# Design review: a nanobody against a RelE/ParE family toxin

The target is a RelE/ParE family toxin from a type II toxin-antitoxin system of Hymenobacter, and the binder is a 114-residue nanobody. All structures and binding effects described here are computed rather than measured.

Target sequence: MPRFALSELDGLDRLPNVRFPIYKLETNGTCEYDQWRETIKAEGTYAAELKTLDTLILMHAQMQRLSPSKYKELSGGGDIKEFEFRSRNLRIYGFKLPGGPGQQGKVIFIGGHNDKTQQKHDIARMRRTKKEYYDSQSK

Starting nanobody: QVQLVETGGGLVQPGGSLRLSCTASGFSIKKYYMTWYRQAPGKQRELVAVISGSGRRTNYTDSVRGRFTISRDNTKNMVYLQMNSLKPEDTAVYYCNVPGDNSWGQGTQVTVSS

Folding the sequences together gives this model.
């Protein structure tokens, strides 16, 4: 069984008017989202686009309205809803932490490119990881 | 080895105060939100308080708001819960935890009784 932990999203701590936490998922001490970010930054092509996505994620935590071209909830995920942040070439995927005040939030799992085959694979991985996460929480 | 150890519980009279401590070893708490939960006999474990990595943001369950204060000292790798104006319904075993982690310590017993 993987060991999970939820680490704090960078930049959230200093942001005014945060309405709910956004976490990054760690699996056995490794954050795949952070590793993906470093790959995008090192390659360089989409580094500026990633910075724009960072701003959108922080705006979302403030409950500022984002258009469907920038943020949407995914269909087909059952009772625990999933989401994606969107830019021209990048997608960032995660799932919700449903609950009352102080227990709710959102968990970012990983990013990927806006390619239909890659998106299908990334969403399938995210859904499997979501299931493993919630199975670990109920046992 | 990653470990969280809770201390500071005890027996107090209604209206009294206690300060709980959570000592982390084997990892740095700096990048994590930290939580206190409590569990009374026969009840589900419930969230009591949460604190952000820097300590700048806190939140509490309604029944303790205004009476309990969560704090942290990242240089000592510790989290605290100051509990004031204690009531019999605060009687429980108290646990600290990292969100998402399903590995719990032994907790520390708080008993509020006259």
């Amino acid at each position: 069984m993987p060991r999970f932990a939820l680490s704090e999203l960078d930049g959230l701590d200093r942001l005014p008017n945060v309405r709910f936490p956004i976490y990054k998922l760690e699996t056995n001490g490794t954050c795949e989202y952070d590793q993906w970010r470093e790959t995008i930054k090192a390659e360089g092509t989409y580094a500026a686009e990633l910075k724009t996505l960072d701003t959108l994620i922080l705006m979302h935590a403030q409950m500022q309205r984002l258009s469907p071209s920038k943020y949407k909830e995914l269909s087909g995920g059952g009772d625990i809803k999933e989401f994606e942040f969107r830019s021209r070439n990048l997608r960032i995927y995660g799932f919700k932490l449903p609950g009352g005040p102080g227990q709710q939030g959102k968990v970012i799992f990983i990013g990927g490119h806006n390619d239909k085959t890659q998106q299908k694979h990334d969403i399938a991985r995210m859904r499997r990881t979501k299931k493993e996460y919630y199975d670990s929480q109920s046992k | 080895q990653v470990q969280l150890v809770e201390t500071g519980g005890g027996l107090v009279q209604p209206g009294g105060s206690l300060r709980l401590s959570c000592t982390a070893s084997g990892f740095s708490i700096k990048k994590y939100y930290m939580t206190w939960y409590r569990q009374a006999p026969g009840k589900q474990r419930e969230l009591v308080a949460v604190i952000s990595g820097s300590g700048r943001r806190t939140n509490y369950t309604d029944s303790v708001r205004g009476r309990f204060t969560i704090s942290r000292d990242n240089t000592k790798n510790m989290v605290y819960l100051q509990m004031n104006s204690l009531k019999p319904e605060d009687t429980a075993v108290y646990y600290c935890n990292v969100p998402g982690d399903n590995s719990w310590g032994q907790g520390t017993q708080v008993t509020v009784s006259s």

Numbering runs sequentially along each chain and follows no antibody scheme.

The starting design sits on the target strand running from F4 to E8. Binder K31 in CDR1 and P99 in CDR3 make backbone-to-backbone hydrogen bonds with target E8 and L6, respectively, while binder Y32 and Y33 lie against the strand and its neighbors. CDR2 meets the target loop around D13. CDR3 also reaches target R3 and the helix carrying S136 and Q137, and framework L47 rests on target G102 and Q103.

Each trial makes one mutation in the parent, meaning the best design at that point.

## Binder side chains around the strand and its flanks

Trial 1 changes Y to H at position 32, where the tyrosine lies against target L6, S7 and E26 and hydrogen-bonds to E26. Computed binding goes down, and the parent stays. Histidine keeps S7 and the E26 bond but loses L6, and binder L47 leaves target G102 and Q103. These losses may outweigh a new contact between binder R56 and target D13.

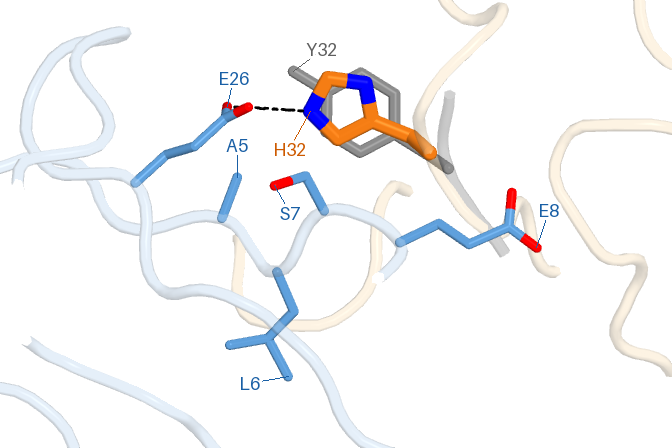
Y to H at position 32, with the old side chain in gray, the new one in orange, and target residues including L6, S7 and E26 in blue. Dashes in these pictures mark polar contacts in a single prediction; only those that persist from model to model count as bonds in the text.

Trial 2 makes S to Y at position 103, whose serine only grazes target R3. Predicted binding is about the same, so serine remains. The ring does settle against R3, but that contact seems to be worth little.

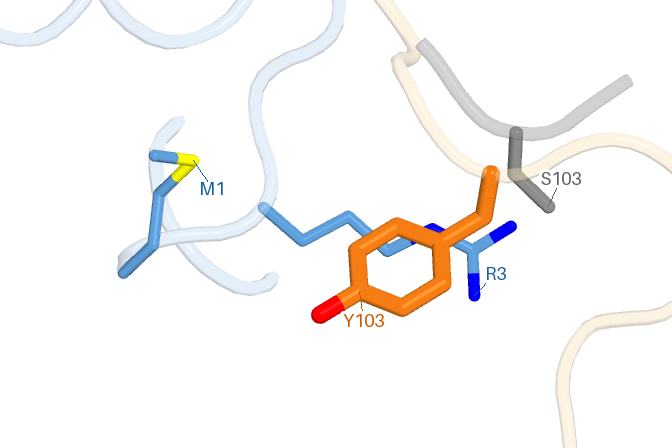
S to Y at position 103, beside target M1 and R3.

Trial 3 tests N to R at position 102. The asparagine touches target S136 and hydrogen-bonds to its backbone. The variant is predicted to bind more weakly and is dropped. It has no reliable modelled pose, so contacts cannot explain the result.

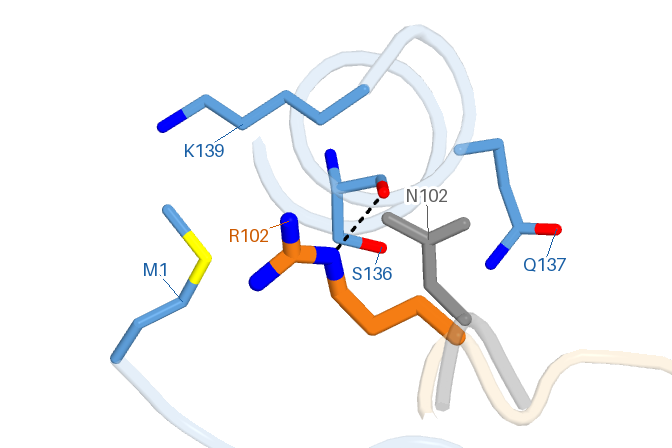
N to R at position 102, with target S136, Q137 and K139.

Trial 4 changes R to Y at position 57. The arginine hydrogen-bonds to the backbone of target L12, D13 and L15 and leans on D13 and V18. Computed binding holds level, and the parent is retained. Tyrosine lies against target V18, F20 and P21 instead. Binder S54 loses its hydrogen bond to target D13, while binder R56 no longer sits near the like charge of target R14. Nonpolar contact and reduced repulsion plausibly offset the lost bonds.

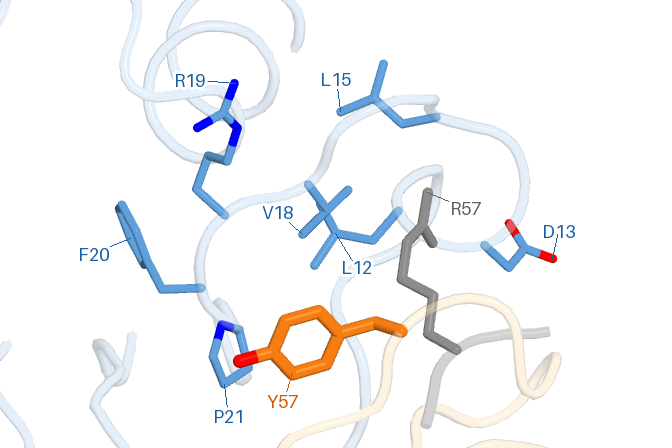
R to Y at position 57, with target D13, V18, F20 and P21.

## CDR3 and CDR2 at the target's helix and loops

Trial 5 makes G to I at position 100, where the glycine backbone hydrogen-bonds to target Q137. The mutation is computed to be strongly unfavorable and is discarded. No dependable pose emerges, though a branched side chain may lack room between the target's strand and helix.

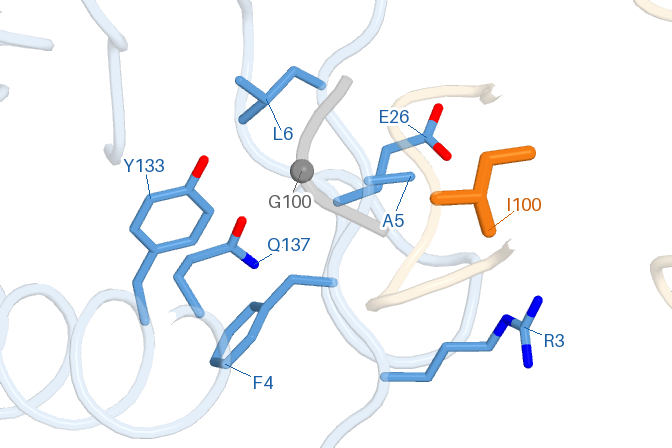
G to I at position 100, laid onto the parent's pose among target F4, L6, Y133 and Q137.

Trial 6 changes S to Q at position 54, a hydrogen-bond partner of target D13. The variant is about equal by the score and is not kept. Glutamine touches D13 without that bond, and binder R57 exchanges its bond to the target L15 backbone for a salt bridge with E8. The trade appears even.

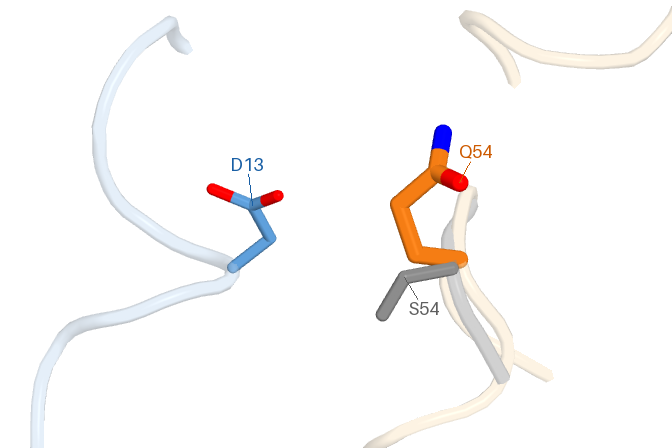
S to Q at position 54, next to target D13.

Trial 7 tests D to G at position 101, where the aspartate forms a salt bridge with target R3. Computed binding goes up, and this variant becomes the parent. Glycine only brushes target F4 and A5, but its neighbors gain contacts. Binder V98 meets target A5, and binder N102 rests on target R3 and bonds to the backbone of P2 in place of S136. Removing the side chain probably lets CDR3 fit the target's N-terminal segment more closely, repaying the lost salt bridge.

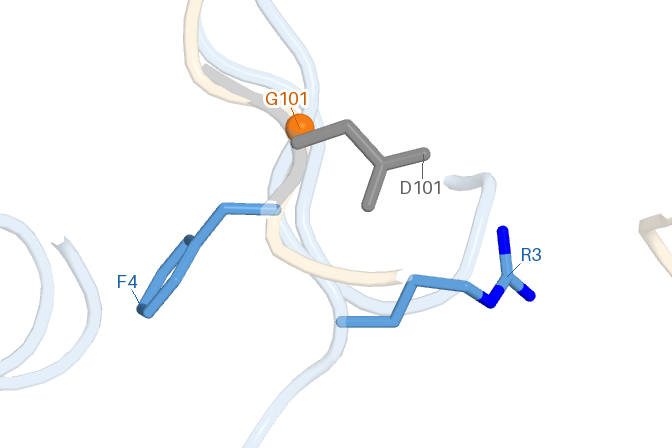
D to G at position 101, with target R3 and F4.

## Along the strand from target F4 to E8

Trial 8 applies Y to H at position 32 to the new parent, whose tyrosine still contacts target L6, S7 and E26 and bonds to E26. This time predicted binding hardly moves, and tyrosine stays. Histidine retains S7 and the E26 bond and adds a hydrogen bond to the L6 backbone, while binder K31, L47 and R57 shed some contact. The added bond, absent in trial 1, may explain why the same mutation is tolerated here.

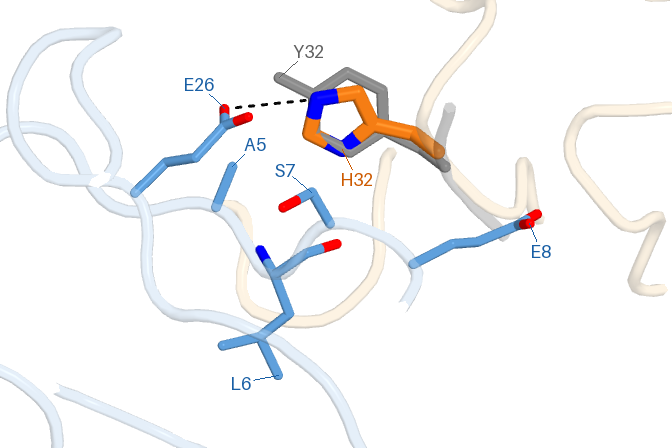
Y to H at position 32, with target A5 through E8 and E26.

Trial 9 makes G to M at position 100, the glycine whose backbone bonds to target Q137. The variant is far inferior by the score and is set aside. Its pose is uncertain, but methionine is flexible and unbranched, which suggests that the difficulty goes beyond isoleucine's shape.

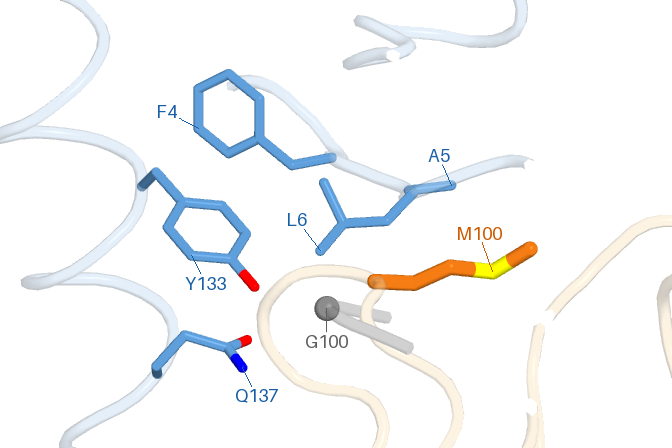
G to M at position 100, with target F4, L6, Y133 and Q137.

Trial 10 changes K to G at position 31. The lysine touches target S7, pairs its backbone with that of E8 and forms a salt bridge with E26. Computed binding goes down sharply, so lysine remains. The variant cannot be placed with confidence. Lost side-chain contacts and a looser CDR1 backbone are both possible causes.

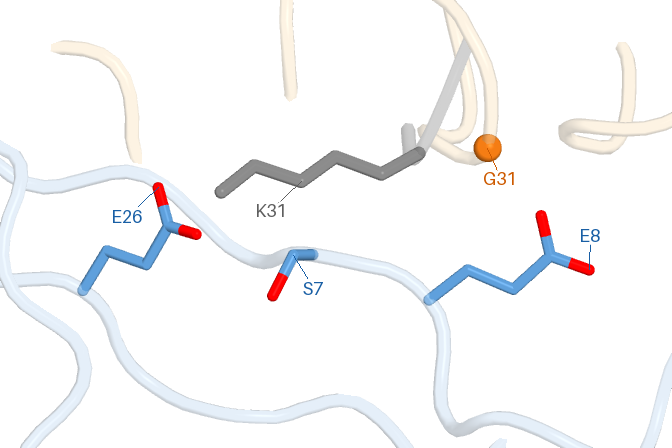
K to G at position 31, laid onto the parent's pose beside target S7, E8 and E26.

Trial 11 tests G to T at position 100, again at the backbone link to target Q137. The variant is predicted to bind much more weakly and is rejected. It too lacks a trustworthy pose. Even a modest polar side chain may be too large, or the loop may need a backbone conformation that favors glycine.

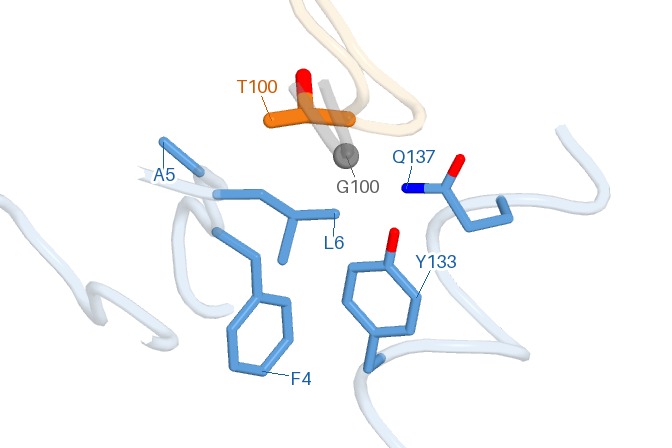
G to T at position 100, with target A5, L6, Y133 and Q137.

Trial 12 makes Y to W at position 33, where the parent's tyrosine rests against target E8 and Y23. The mutation is computed to be roughly neutral and is not adopted. Tryptophan touches and hydrogen-bonds to E8 but loses Y23, and binder G53 gives up its own E8 bond. Binder Y32 gains target A5, and binder R56 forms a salt bridge with target D13. Gains and losses seem to cancel.

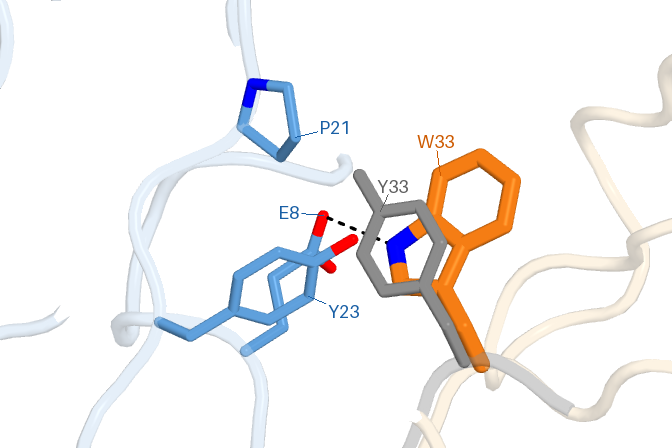
Y to W at position 33, with target E8, P21 and Y23.

Trial 13 changes G to K at position 53, whose backbone hydrogen-bonds to target E8. The result is inferior by the score, and glycine stays. Lysine forms a salt bridge with E8, and binder Y33 also bonds to it. However, binder K31 loses its S7 contact and its backbone pairing with E8, and binder R57 loses its bond to the target D13 backbone. Accommodating the charge pair apparently disturbs more valuable interactions.

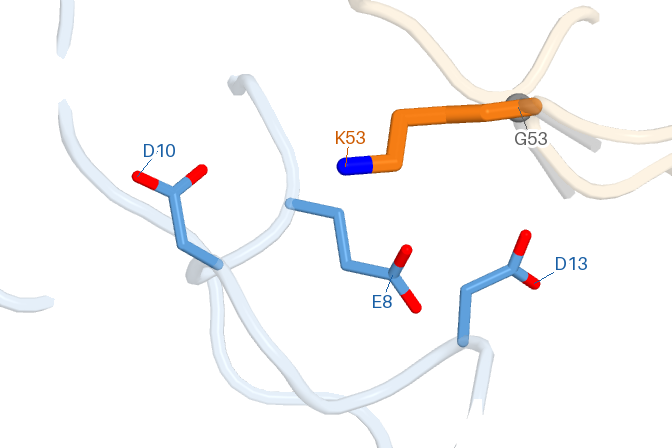
G to K at position 53, with target E8, D10 and D13.

Trial 14 tests P to R at position 99. The proline pairs its backbone with target L6 and sits against L6 and Y23. The variant is predicted to bind much more tightly and becomes the parent, carrying G101 with it. Arginine preserves those contacts and adds a hydrogen bond to the backbone of target Q103, while binder N59 meets target G102. Its aliphatic stem probably stands in for the proline ring while its polar tip reaches the loop.

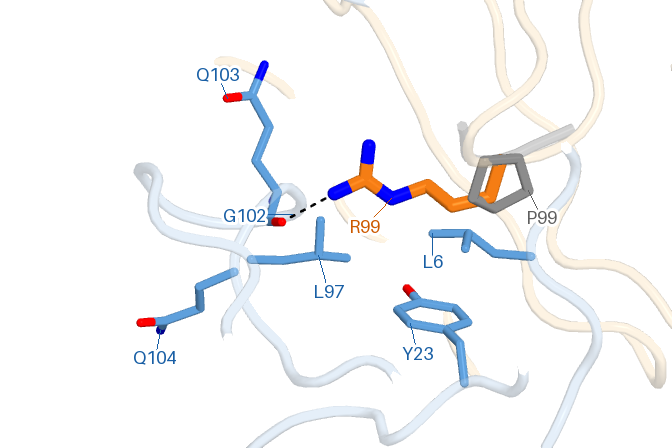
P to R at position 99, with target L6, Y23, G102 and Q103.

## Around target Q137, D13 and R3

Trial 15 makes G to Q at position 100, which still bonds through its backbone to target Q137. Computed binding goes down steeply, and the parent stands. The new contacts cannot be reliably assigned, but the apparent need for glycine persists beside binder R99.

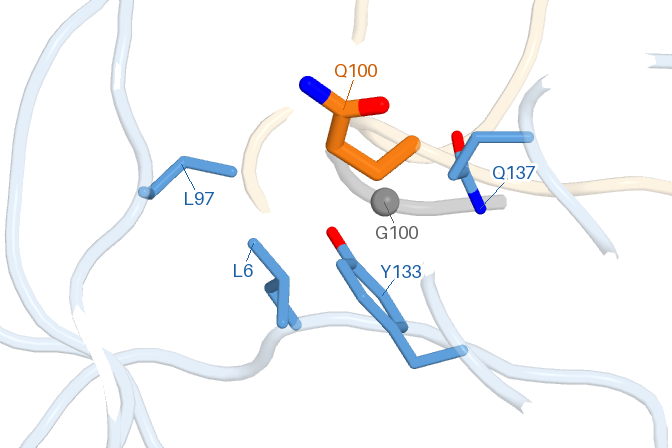
G to Q at position 100, with target L6, L97, Y133 and Q137.

Trial 16 changes S to N at position 52, where the parent's serine hydrogen-bonds to target D13. The two are about level by the score, so serine is kept. Asparagine bonds to both E8 and D13, but binder Y32 loses contact with target L6, which may cancel any benefit.

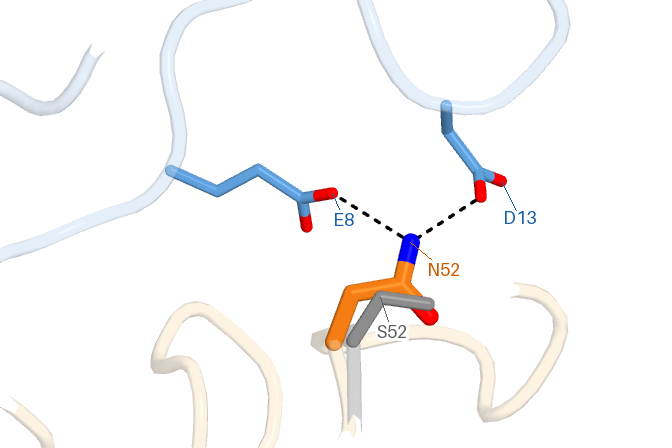
S to N at position 52, with target E8 and D13.

Trial 17 tests G to L at position 101, where glycine makes only glancing contact with target F4, A5 and Q137. The mutation is computed to be unfavorable and is dropped. Leucine lies against target R3, while binder V98 loses target A5 and binder N102 loses its close fit against target R3 and F4. Like aspartate, leucine seems to engage R3 at its neighbors' expense.

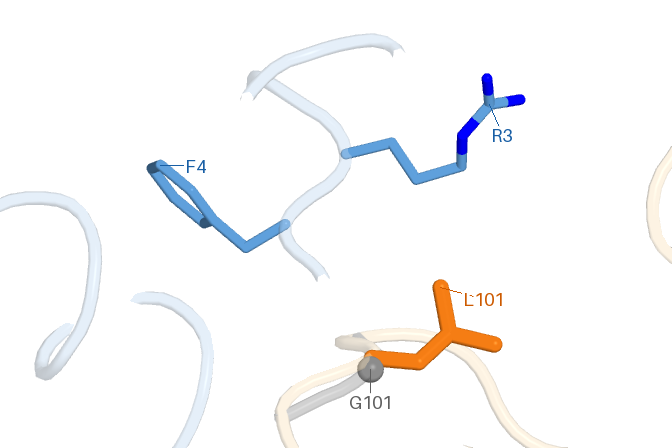
G to L at position 101, with target R3 and F4.

Trial 18 makes S to F at position 103, whose serine scarcely reaches target R3. Predicted binding is essentially unchanged, and serine stays. Both the phenylalanine and binder V2 now contact R3. As with tyrosine, covering this loop residue appears to add little.

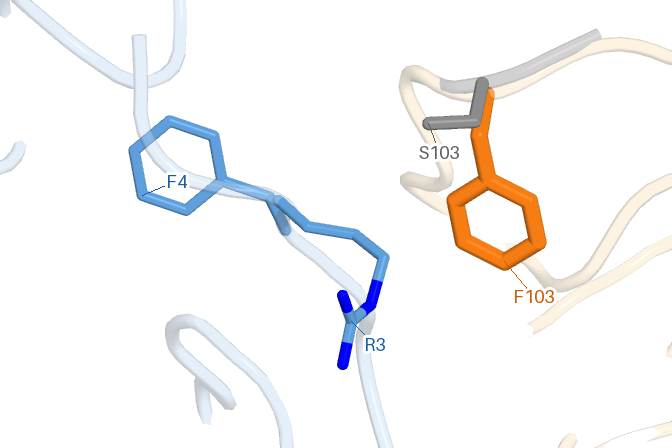
S to F at position 103, with target R3 and F4.

## The whole interface

The best design carries D to G at position 101 and P to R at position 99. It is far superior to the start by the score, and its interface is predicted with confidence.

Final nanobody: QVQLVETGGGLVQPGGSLRLSCTASGFSIKKYYMTWYRQAPGKQRELVAVISGSGRRTNYTDSVRGRFTISRDNTKNMVYLQMNSLKPEDTAVYYCNVRGGNSWGQGTQVTVSS

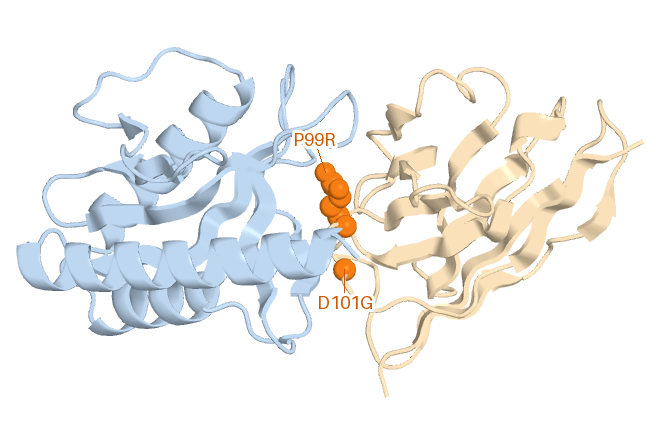
The final complex, with the target in pale blue, the binder in pale orange and the changes at positions 99 and 101 as orange spheres.

The predictions favor a binder that holds the target strand through backbone hydrogen bonds, from position 31 to target E8 and from position 99 to target L6. Arginine suits position 99, where it covers target L6 and Y23 and reaches the Q103 backbone. Position 100 strongly favors glycine over isoleucine, methionine, threonine and glutamine. Glycine is also preferred at 101, probably because it lets binder V98 and N102 approach the target, and asparagine is preferred to arginine at 102.

In CDR1, the predictions favor lysine well above glycine at 31, although its salt bridge to target E26 is absent from the final model. Tyrosine is the safer choice at 32, and either tyrosine or tryptophan serves at 33. Binder positions 52, 54, 57 and 103 accept the substitutions tried with no clear computed gain. The changes to avoid are side chains at 100 and 101, glycine at 31, and added charge pairs, such as lysine at 53, that come at the cost of backbone pairing with the strand.